# Designing an antibody Fv against a Halomonas peptidase M23 domain-containing protein

Target sequence: MRRFGADSRGTLQPMLLATQAGAKAQAVAPGEVRFADGMRQLGDVVIIHHADNLQTVYALCERILVRVGQQVSAGDPLCDVGQSSTTQRYDLLFDLRQGGKPIDPRQVLR

Starting Fv, with each chain numbered sequentially: VH: EVQLQESGPSLVKPSQTLSLTCSVTGDSITNGDWNWIRKFPGNKLEYMGYIDSDGDTDYSPSLKSRISITRDTSKNQHYLQLNSVTSEDTATYYCASHGLNYFPPFDYWGQGTTLTVSS VL: DIVMTQSHKFMSTSVGHRVSITCKASQDVSYMLAWYQQKPGQSPKLLIYWASDRYTGVPDRFTGSGSGTDFTLTISNVQSEDLADYFCQQLKRGPYTFGGGTKLEIK

Co-folded model of the target and the binder:
């Protein structure tokens, strides 16, 4: 599992969170959905814009449950976590950014 | 802390192949996408293509028949080839990064290298 | 290809004034738009991403707005160092095309 820390780009890497079959990614805070689609190498992705120029990213989804422009509350389901075809695990990729720079996501993961 | 630097010839003759190198420090080129962009004398920017973390490429359709982007991970360099150049390929060429995590787009750019195609 | 249009190639303003630079996409790009500043003799620098989010270190007098097809970069309290070319770029669908640029001149 990838942990928070400096990466080869000199910035912090997103976290890879172990989940289980049937798990849903949930919004960590209120915000607006700004992206809800697939990305290369990332499966389906949801990106939420929050207060204070914060953004959260939820990737490796197999089914998106929200749409661009939707307002969400903390705990709202965003997507079904997908299964890796390589590892067979259900891992969620999570990233927290401010001003385009990663910050320690453990600040919002409880 | 990521730095990119373009290098290569400043002059190439028509019909020849343009070859440029982007040298990267502060990150591995196996992380994220590594892009080529050029700026024409009229101040227009043109996106050319990228090589991704797996070494797969995607090119602008207008250049697809002439362009090749490759890499050497042991040197942490990626390369642009553009075949059969004409005077219309005279431009300043930039390499730029784009992170694996979709954030932020094209946050690090090289200094640029100007290439003239002239007989 | 998605065509990005900046309708004004040149704009003039004075220190302390406000200016707005527009960018129009030929099809919906949602929030997948970035703004770059390129000062004479320099490489482009990222100002705004996701249409409205400021990149780290960018002064708050630069604001981006819009979504879909119509986007605006607003520079309030313009400073002499804001003399530059400004480009928009869509990142919705490859190739990731740029607008034609707007040169901002300071009187």
């Amino acid at each position: 599992m990838r942990r928070f820390g400096a990466d080869s780009r000199g910035t912090l890497q997103p976290m890879l969170l172990a989940t289980q079959a049937g798990a849903k990614a949930q919004a960590v805070a209120p915000g607006e959905v700004r992206f809800a689609d697939g990305m290369r190498q990332l499966g389906d992705v949801v990106i939420i814009h929050h207060a204070d120029n914060l953004q959260t990213v939820y990737a490796l989804c197999e089914r998106i449950l929200v749409r661009v422009g939707q307002q969400v509350s903390a705990g709202d389901p965003l997507c079904d976590v997908g299964q890796s075809s390589t590892t067979q695990r259900y891992d969620l990729l999570f990233d927290l950014r401010q001003g385009g720079k990663p910050i320690d996501p453990r600040q919002v993961l409880r | 802390e990521v730095q990119l630097q373009e290098s290569g010839p400043s002059l190439v003759k028509p019909s020849q192949t343009l070859s440029l190198t982007c040298s990267v420090t502060g990150d591995s080129i196996t992380n994220g996408d590594w892009n080529w962009i050029r700026k024409f004398p009229g101040n227009k920017l043109e996106y050319m293509g990228y090589i991704d973390s797996d070494g797969d490429t995607d090119y602008s359709p207008s250049l697809k028949s002439r362009i090749s982007i490759t890499r050497d991970t042991s040197k942490n360099q990626h390369y642009l080839q553009l075949n059969s150049v004409t005077s219309e390929d005279t431009a300043t060429y930039y390499c730029a990064s784009h992170g694996l995590n979709y954030f932020p787009p094209f946050d690090y750019w090289g200094q640029g290298t100007t290439l003239t195609v002239s007989s | 290809d998605i065509v990005m249009t900046q309708s004004h190639k040149f704009m003039s303003t004075s220190v302390g004034h406000r200016v707005s630079i527009t960018c129009k996409a030929s099809q919906d790009v949602s929030y997948m738009l970035a703004w770059y500043q390129q000062k004479p003799g320099q490489s482009p620098k990222l100002l705004i991403y996701w249409a409205s989010d400021r990149y780290t270190g960018v002064p708050d007098r630069f604001t981006g707005s819009g979504s879909g097809t119509d986007f605006t970069l607003t520079i309030s309290n313009v400073q002499s160092e804001d003399l530059a070319d400004y480009f928009c770029q869509q990142l919705k669908r490859g190739p990731y095309t740029f607008g034609g640029g707007t040169k901002l001149e300071i009187k």

All structures and binding outcomes here come from computation, not measurement.

## Variant 1

Is heavy L100H + light S52D neutral for binding?

Prediction: No, it is beneficial and becomes the baseline. In CDR-H3, heavy Leu100 has no stable contact, whereas histidine hydrogen-bonds to and packs against target Arg97. In CDR-L2, light Asp52 turns a hydrogen bond with target Arg34 into a salt bridge. Either could outweigh the lost bridge between heavy Asp107 and target Arg9.

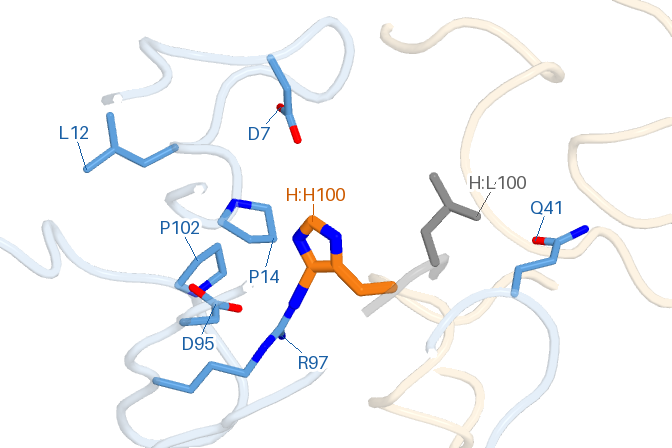
Heavy L100H near target Pro14, Asp95 and Arg97, with the old side chain gray, the new orange and target residues blue. Only one of the repeated predictions is pictured each time, with dashes for its possible hydrogen bonds; the discussion ignores those that don't recur across predictions.

## Variant 2

Is binding lost with heavy H100I + light T56Q?

Prediction: Yes, it declines. Heavy Ile100 cannot make histidine's hydrogen bond and only grazes target Arg97. Light Gln56 keeps a backbone bond to target Gly99 but stops packing there. Heavy Tyr108 and light Tyr55 also lose hydrogen bonds to target Lys101.

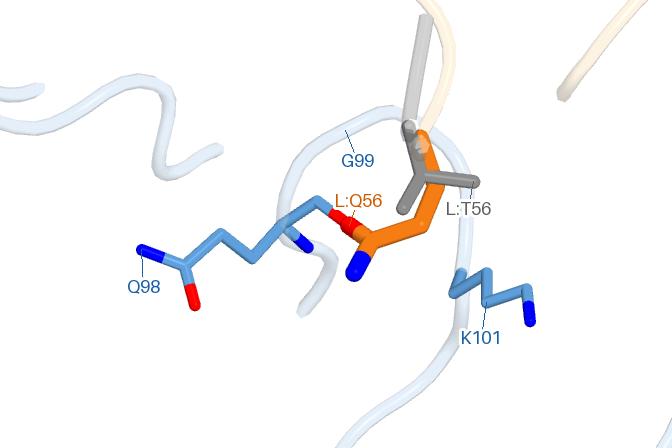
Light T56Q beside target Gly99 and Lys101.

## Variant 3

Judge heavy D33F + light Y55N: does binding drop?

Prediction: Yes, steeply. In the baseline, heavy Asp33 (CDR-H1) forms a salt bridge with target Arg40, while light Tyr55 (CDR-L2) lies against target Gly100 and Lys101. The replacements remove a charge and a ring, but the modelled pose is too uncertain to reveal new contacts.

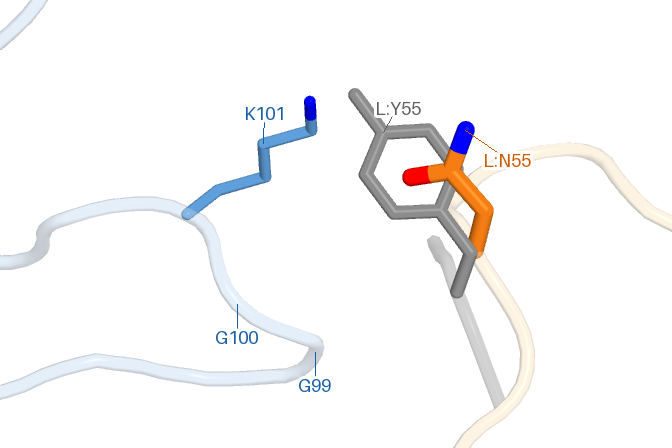
Light Y55N with target Gly99, Gly100 and Lys101.

## Variant 4

Is binding diminished with light S30A + Y49G + D52Q?

Prediction: Yes, diminished. Light Tyr49, a framework residue, packs against and hydrogen-bonds to target Gln55, Gly99 and Gly100; glycine gives up all of this. Light Gln52 reduces the salt bridge with target Arg34 to a hydrogen bond. Both probably matter more than light position 30, which only brushes target Val68 either way.

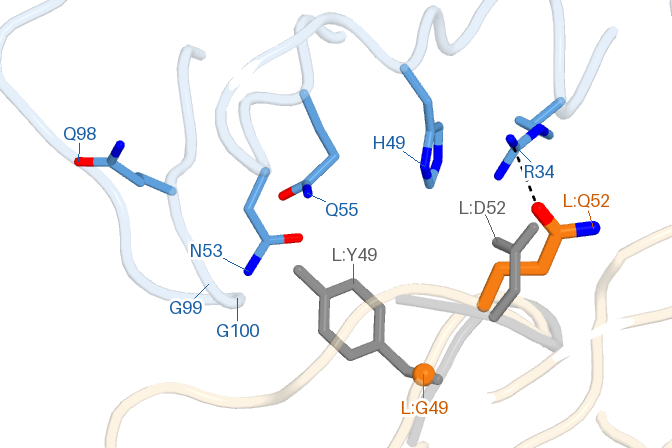
Light Y49G + D52Q near target Arg34, Gln55, Gly99 and Gly100.

## Variant 5

Would swapping the baseline for heavy G99I + H100Y with light D53S improve binding?

Prediction: Yes, an improvement, and all three carry forward. Heavy Tyr100 trades histidine's contacts with target Arg97 for packing on target Pro14, a natural partner for an aromatic ring. Heavy position 99 loses its backbone bond to target Arg9, while light Ser53 preserves aspartate's hydrogen bond to target His49. Heavy Phe103 gains packing on target Val57. No single replacement can be credited.

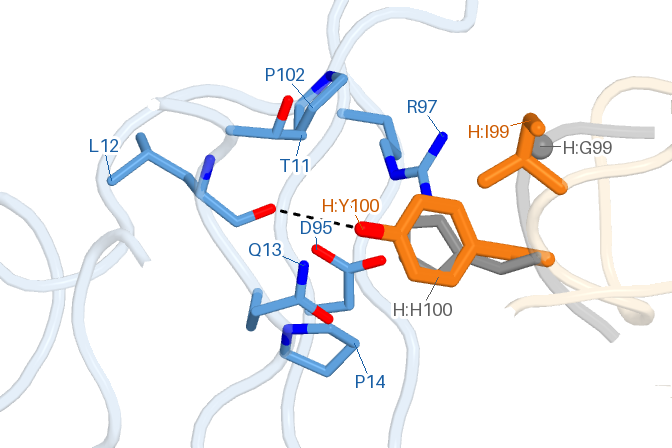
Heavy H100Y + G99I near target Leu12, Pro14 and Arg97.

## Variant 6

Is heavy N101I + D107E a neutral change?

Prediction: No, it is beneficial, giving a new baseline. Both sit in CDR-H3. Heavy Asn101 only skims target Arg40, whereas isoleucine packs against hydrophobic target Met39 and Leu42. Heavy Glu107, one carbon longer than the unengaged aspartate, forms a salt bridge with target Lys101. Both plausibly contribute.

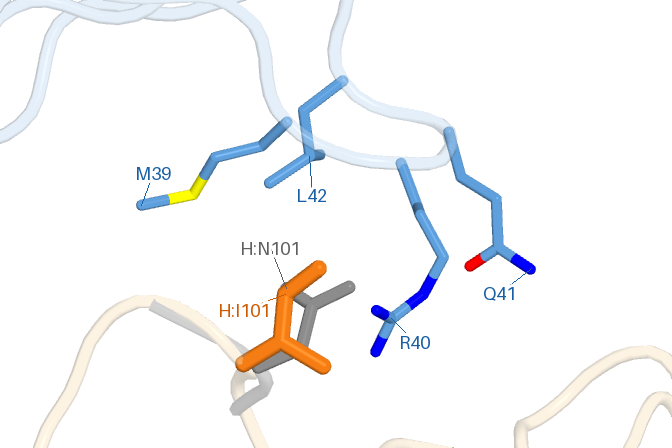
Heavy N101I beside target Met39, Arg40 and Leu42.

## Variant 7

Is binding lost with heavy Y50W + F103Y?

Prediction: Yes, it declines. In CDR-H2, heavy Trp50 packs against target Arg40 but forfeits tyrosine's hydrogen bond to it. Heavy Tyr103 keeps phenylalanine's packing on target Arg97 but loses target Gly100, and its hydroxyl finds no target partner.

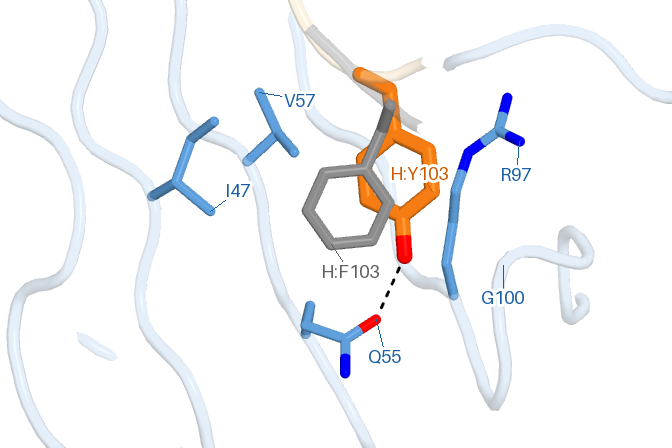
Heavy F103Y near target Arg97 and Gly100.

## Variant 8

Judge heavy S53A with light S53K + Y96G: does binding drop?

Prediction: Yes, sharply. Light Lys53 exchanges serine's hydrogen bond to target His49 for packing and brings positive charge near target Arg34, a likely repulsion. Heavy Ala53 (CDR-H2) lacks the hydroxyl that bonds to target Gln41. Light position 96 (CDR-L3) has no lasting target contact before or after.

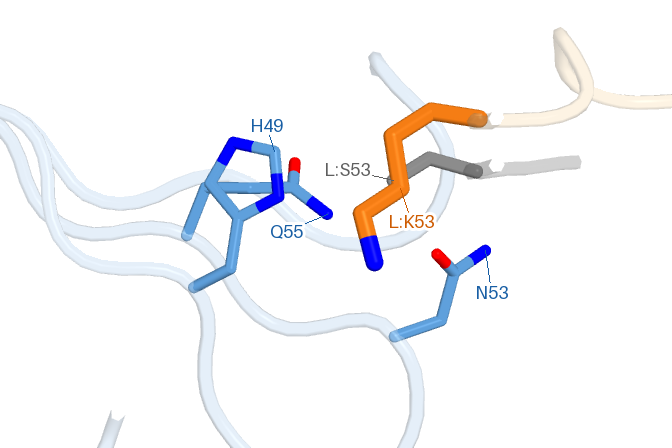
Light S53K near target His49, Asn53 and Gln55.

## Variant 9

Is binding diminished with heavy Y102N + light R54F?

Prediction: Yes, greatly. Heavy Tyr102 (CDR-H3) packs against target Met39, Leu42, Val57 and Asp95, hydrogen-bonding to the last. The smaller asparagine retains only target Met39. Light Phe54 keeps the backbone bond to target Asn53 and adds packing, so the missing tyrosine seems the likelier cause.

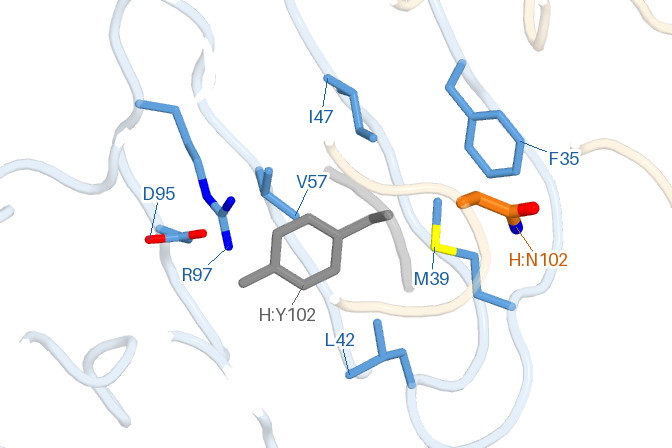
Heavy Y102N among target Met39, Leu42, Val57 and Asp95.

## Variant 10

Would swapping the baseline for heavy Y100R + F103Y improve binding?

Prediction: No, a setback. In the current baseline, heavy Tyr100 hydrogen-bonds to the backbone of target Leu12 and packs against target Pro14 and Arg97. Arginine, perhaps ill suited beside another positive charge, only grazes target Leu42. Heavy Tyr103 again loses target Gly100, and heavy Tyr102 loses its bond to target Asp95.

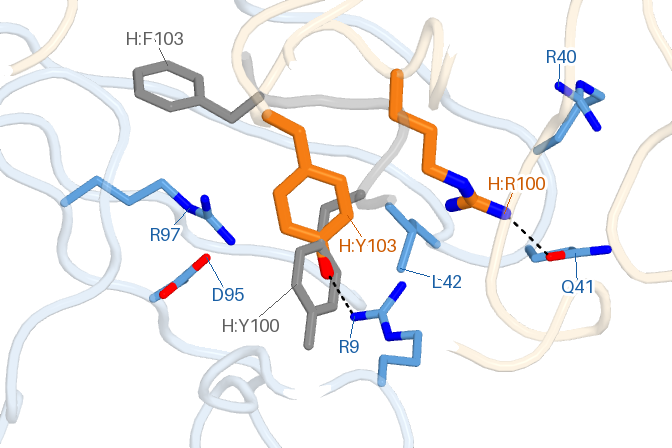
Heavy Y100R + F103Y near target Leu42, Asp95 and Arg97, with the old binder overlaid on the new pose.

## Variant 11

Is heavy D33E + E107P with light Y55E neutral for binding?

Prediction: No, it is strongly detrimental. Heavy Glu33 keeps the salt bridge with target Arg40, but heavy Pro107 abandons the one with target Lys101. Light Glu55 pairs with that lysine instead, giving up tyrosine's packing on target Gly100 and Lys101. Charge pairing may be a poor substitute for the ring, though proline could also distort CDR-H3.

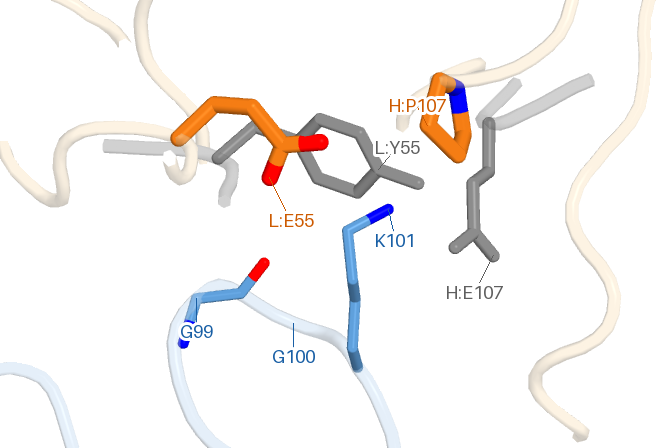
Light Y55E + heavy E107P near target Gly100 and Lys101.

## Variant 12

Is binding lost with heavy S53E and light S30H + Y49N?

Prediction: Yes, it declines severely. Heavy Glu53 still hydrogen-bonds to target Gln41, and light position 30 remains peripheral. Light Asn49, however, keeps none of tyrosine's contacts with target Gln55, Gly99 and Gly100. Like glycine earlier, it probably lacks the reach.

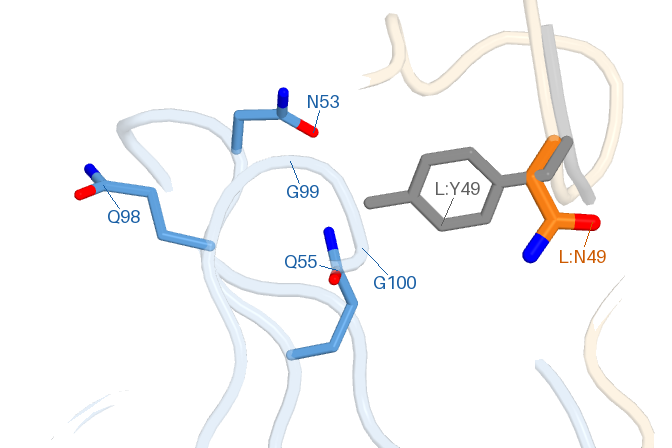
Light Y49N near target Gln55, Gly99 and Gly100.

## Variant 13

Judge heavy G26V + light Y55R: does binding drop?

Prediction: Yes, substantially. Light Arg55 replaces tyrosine's packing and hydrogen bond with a positive charge close to target Lys101, which probably repels it. Heavy Val26 (CDR-H1) loses only a glancing contact with target Thr11.

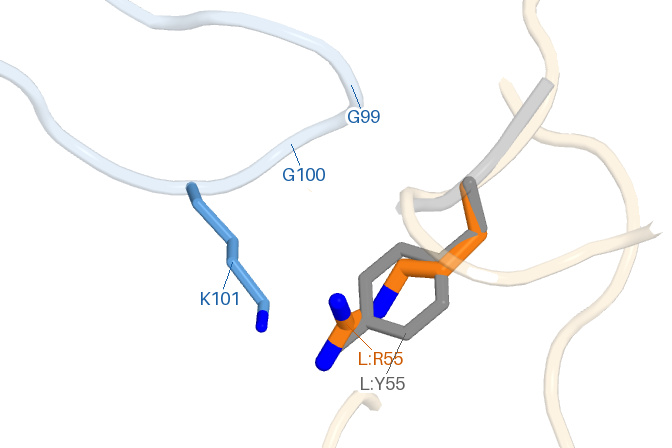
Light Y55R beside target Gly100 and Lys101.

## Variant 14

Is binding diminished with heavy Y100L + light S53D?

Prediction: Yes, heavily. Both replacements restore starting residues. Heavy Leu100 still packs against target Pro14 but loses target Arg97 and the bond to target Leu12. Light Asp53 bonds to target His49 as serine does, which points toward the tyrosine as the larger loss.

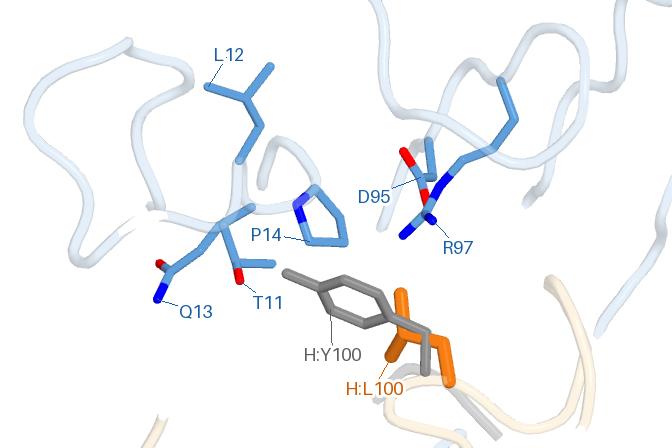
Heavy Y100L near target Leu12, Pro14 and Arg97.

## Variant 15

Would swapping the baseline for heavy D33E + Y102R with light T56I improve binding?

Prediction: No, a setback. Heavy Arg102 only brushes target Phe35, vacating the largely hydrophobic patch that tyrosine covers. Heavy Glu33 misses target Arg40 this time. Light Ile56 keeps its backbone bond to target Gly99 and adds packing there, apparently too little to compensate.

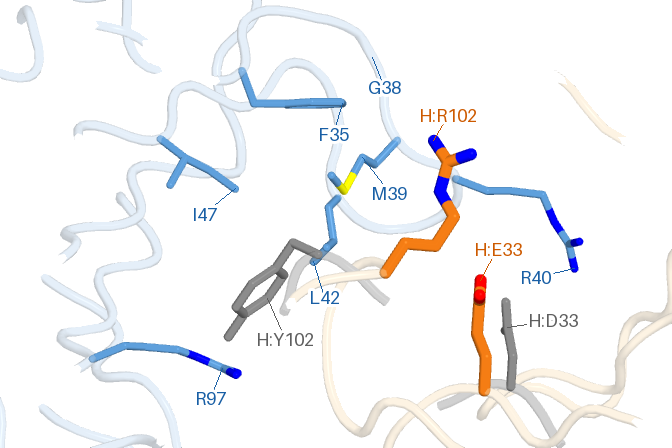
Heavy Y102R + D33E near target Phe35, Met39, Arg40 and Leu42.

## Variant 16

Is heavy P105F + light M32Q a neutral change?

Prediction: No, it is beneficial and becomes the baseline. Light Gln32 (CDR-L1) packs against target Phe35 as methionine does, and heavy position 105 (CDR-H3) makes no sustained target contact as either residue. The contacts leave this gain unexplained.

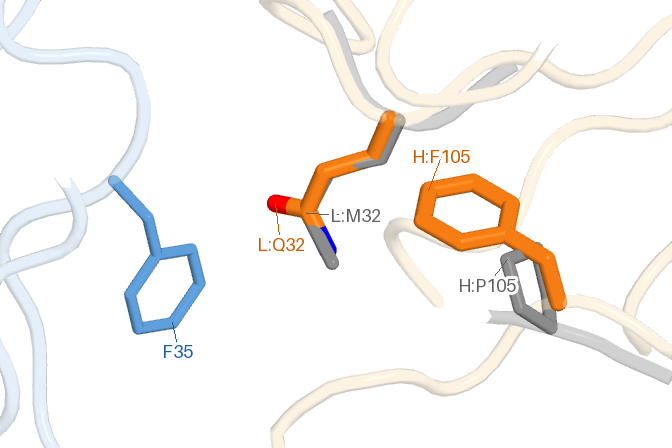
Light M32Q + heavy P105F, shown with target Phe35.

## Variant 17

Is binding lost with heavy F103N + light D52Y?

Prediction: Yes, it declines sharply. Heavy Asn103 scarcely reaches target Arg97 and Gly100, where phenylalanine packs. Light Tyr52 packs against target Arg34 and His49 and hydrogen-bonds to the arginine, but cannot form aspartate's salt bridge. Heavy Asp33 also loses its bridge to target Arg40.

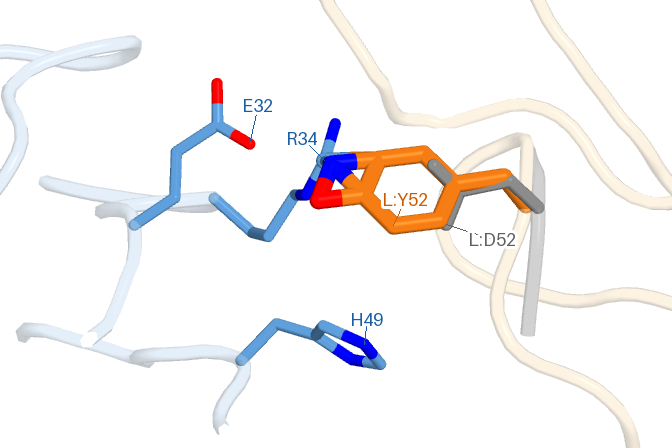
Light D52Y near target Glu32, Arg34 and His49.

## The resulting design

Variant 16 is the best overall, with a confidently modelled interface and far better predicted binding than the start. It carries heavy G99I + L100Y + N101I + P105F + D107E and light M32Q + S52D + D53S.

Final sequence: VH: EVQLQESGPSLVKPSQTLSLTCSVTGDSITNGDWNWIRKFPGNKLEYMGYIDSDGDTDYSPSLKSRISITRDTSKNQHYLQLNSVTSEDTATYYCASHIYIYFPFFEYWGQGTTLTVSS VL: DIVMTQSHKFMSTSVGHRVSITCKASQDVSYQLAWYQQKPGQSPKLLIYWADSRYTGVPDRFTGSGSGTDFTLTISNVQSEDLADYFCQQLKRGPYTFGGGTKLEIK

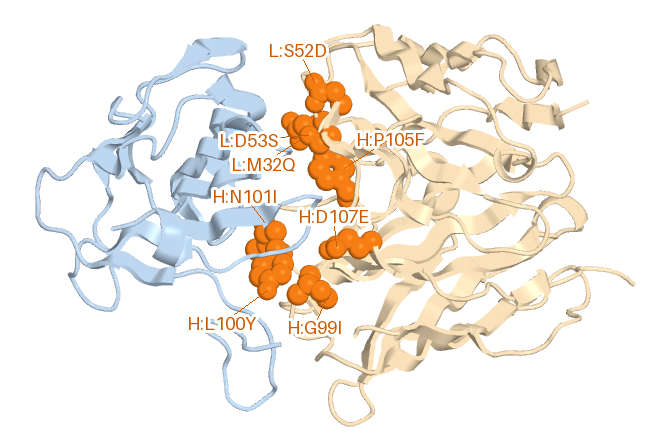
The whole final complex, with the target pale blue, the binder pale orange and side chains that differ from the start as orange spheres.

## What this target wants

Every variant combines replacements, so preferences at single positions are inferences.

The predictions favor a hydrophobic, aromatic CDR-H3. Heavy Tyr100 bonds to the target Leu12 backbone, heavy Ile101 and Tyr102 cover target Met39 and Leu42, and heavy Phe103 lies against target Arg97 and Gly100. Heavy Tyr102 also bonds to target Asp95. On the light chain, Tyr49 and Tyr55 supply both rings and hydrogen bonds along target Gly99 to Lys101.

They also favor acids facing the target's positive charges: heavy Asp33 and Asp52 at target Arg40, light Asp52 at target Arg34, and heavy Glu107 at target Lys101. Small, polar light Ser53 suits target His49.

The predictions argue against shrinking the aromatic residues, adding a hydroxyl to heavy Phe103, removing those salt bridges, or placing positive charge at heavy positions 100 and 102 or light positions 53 and 55.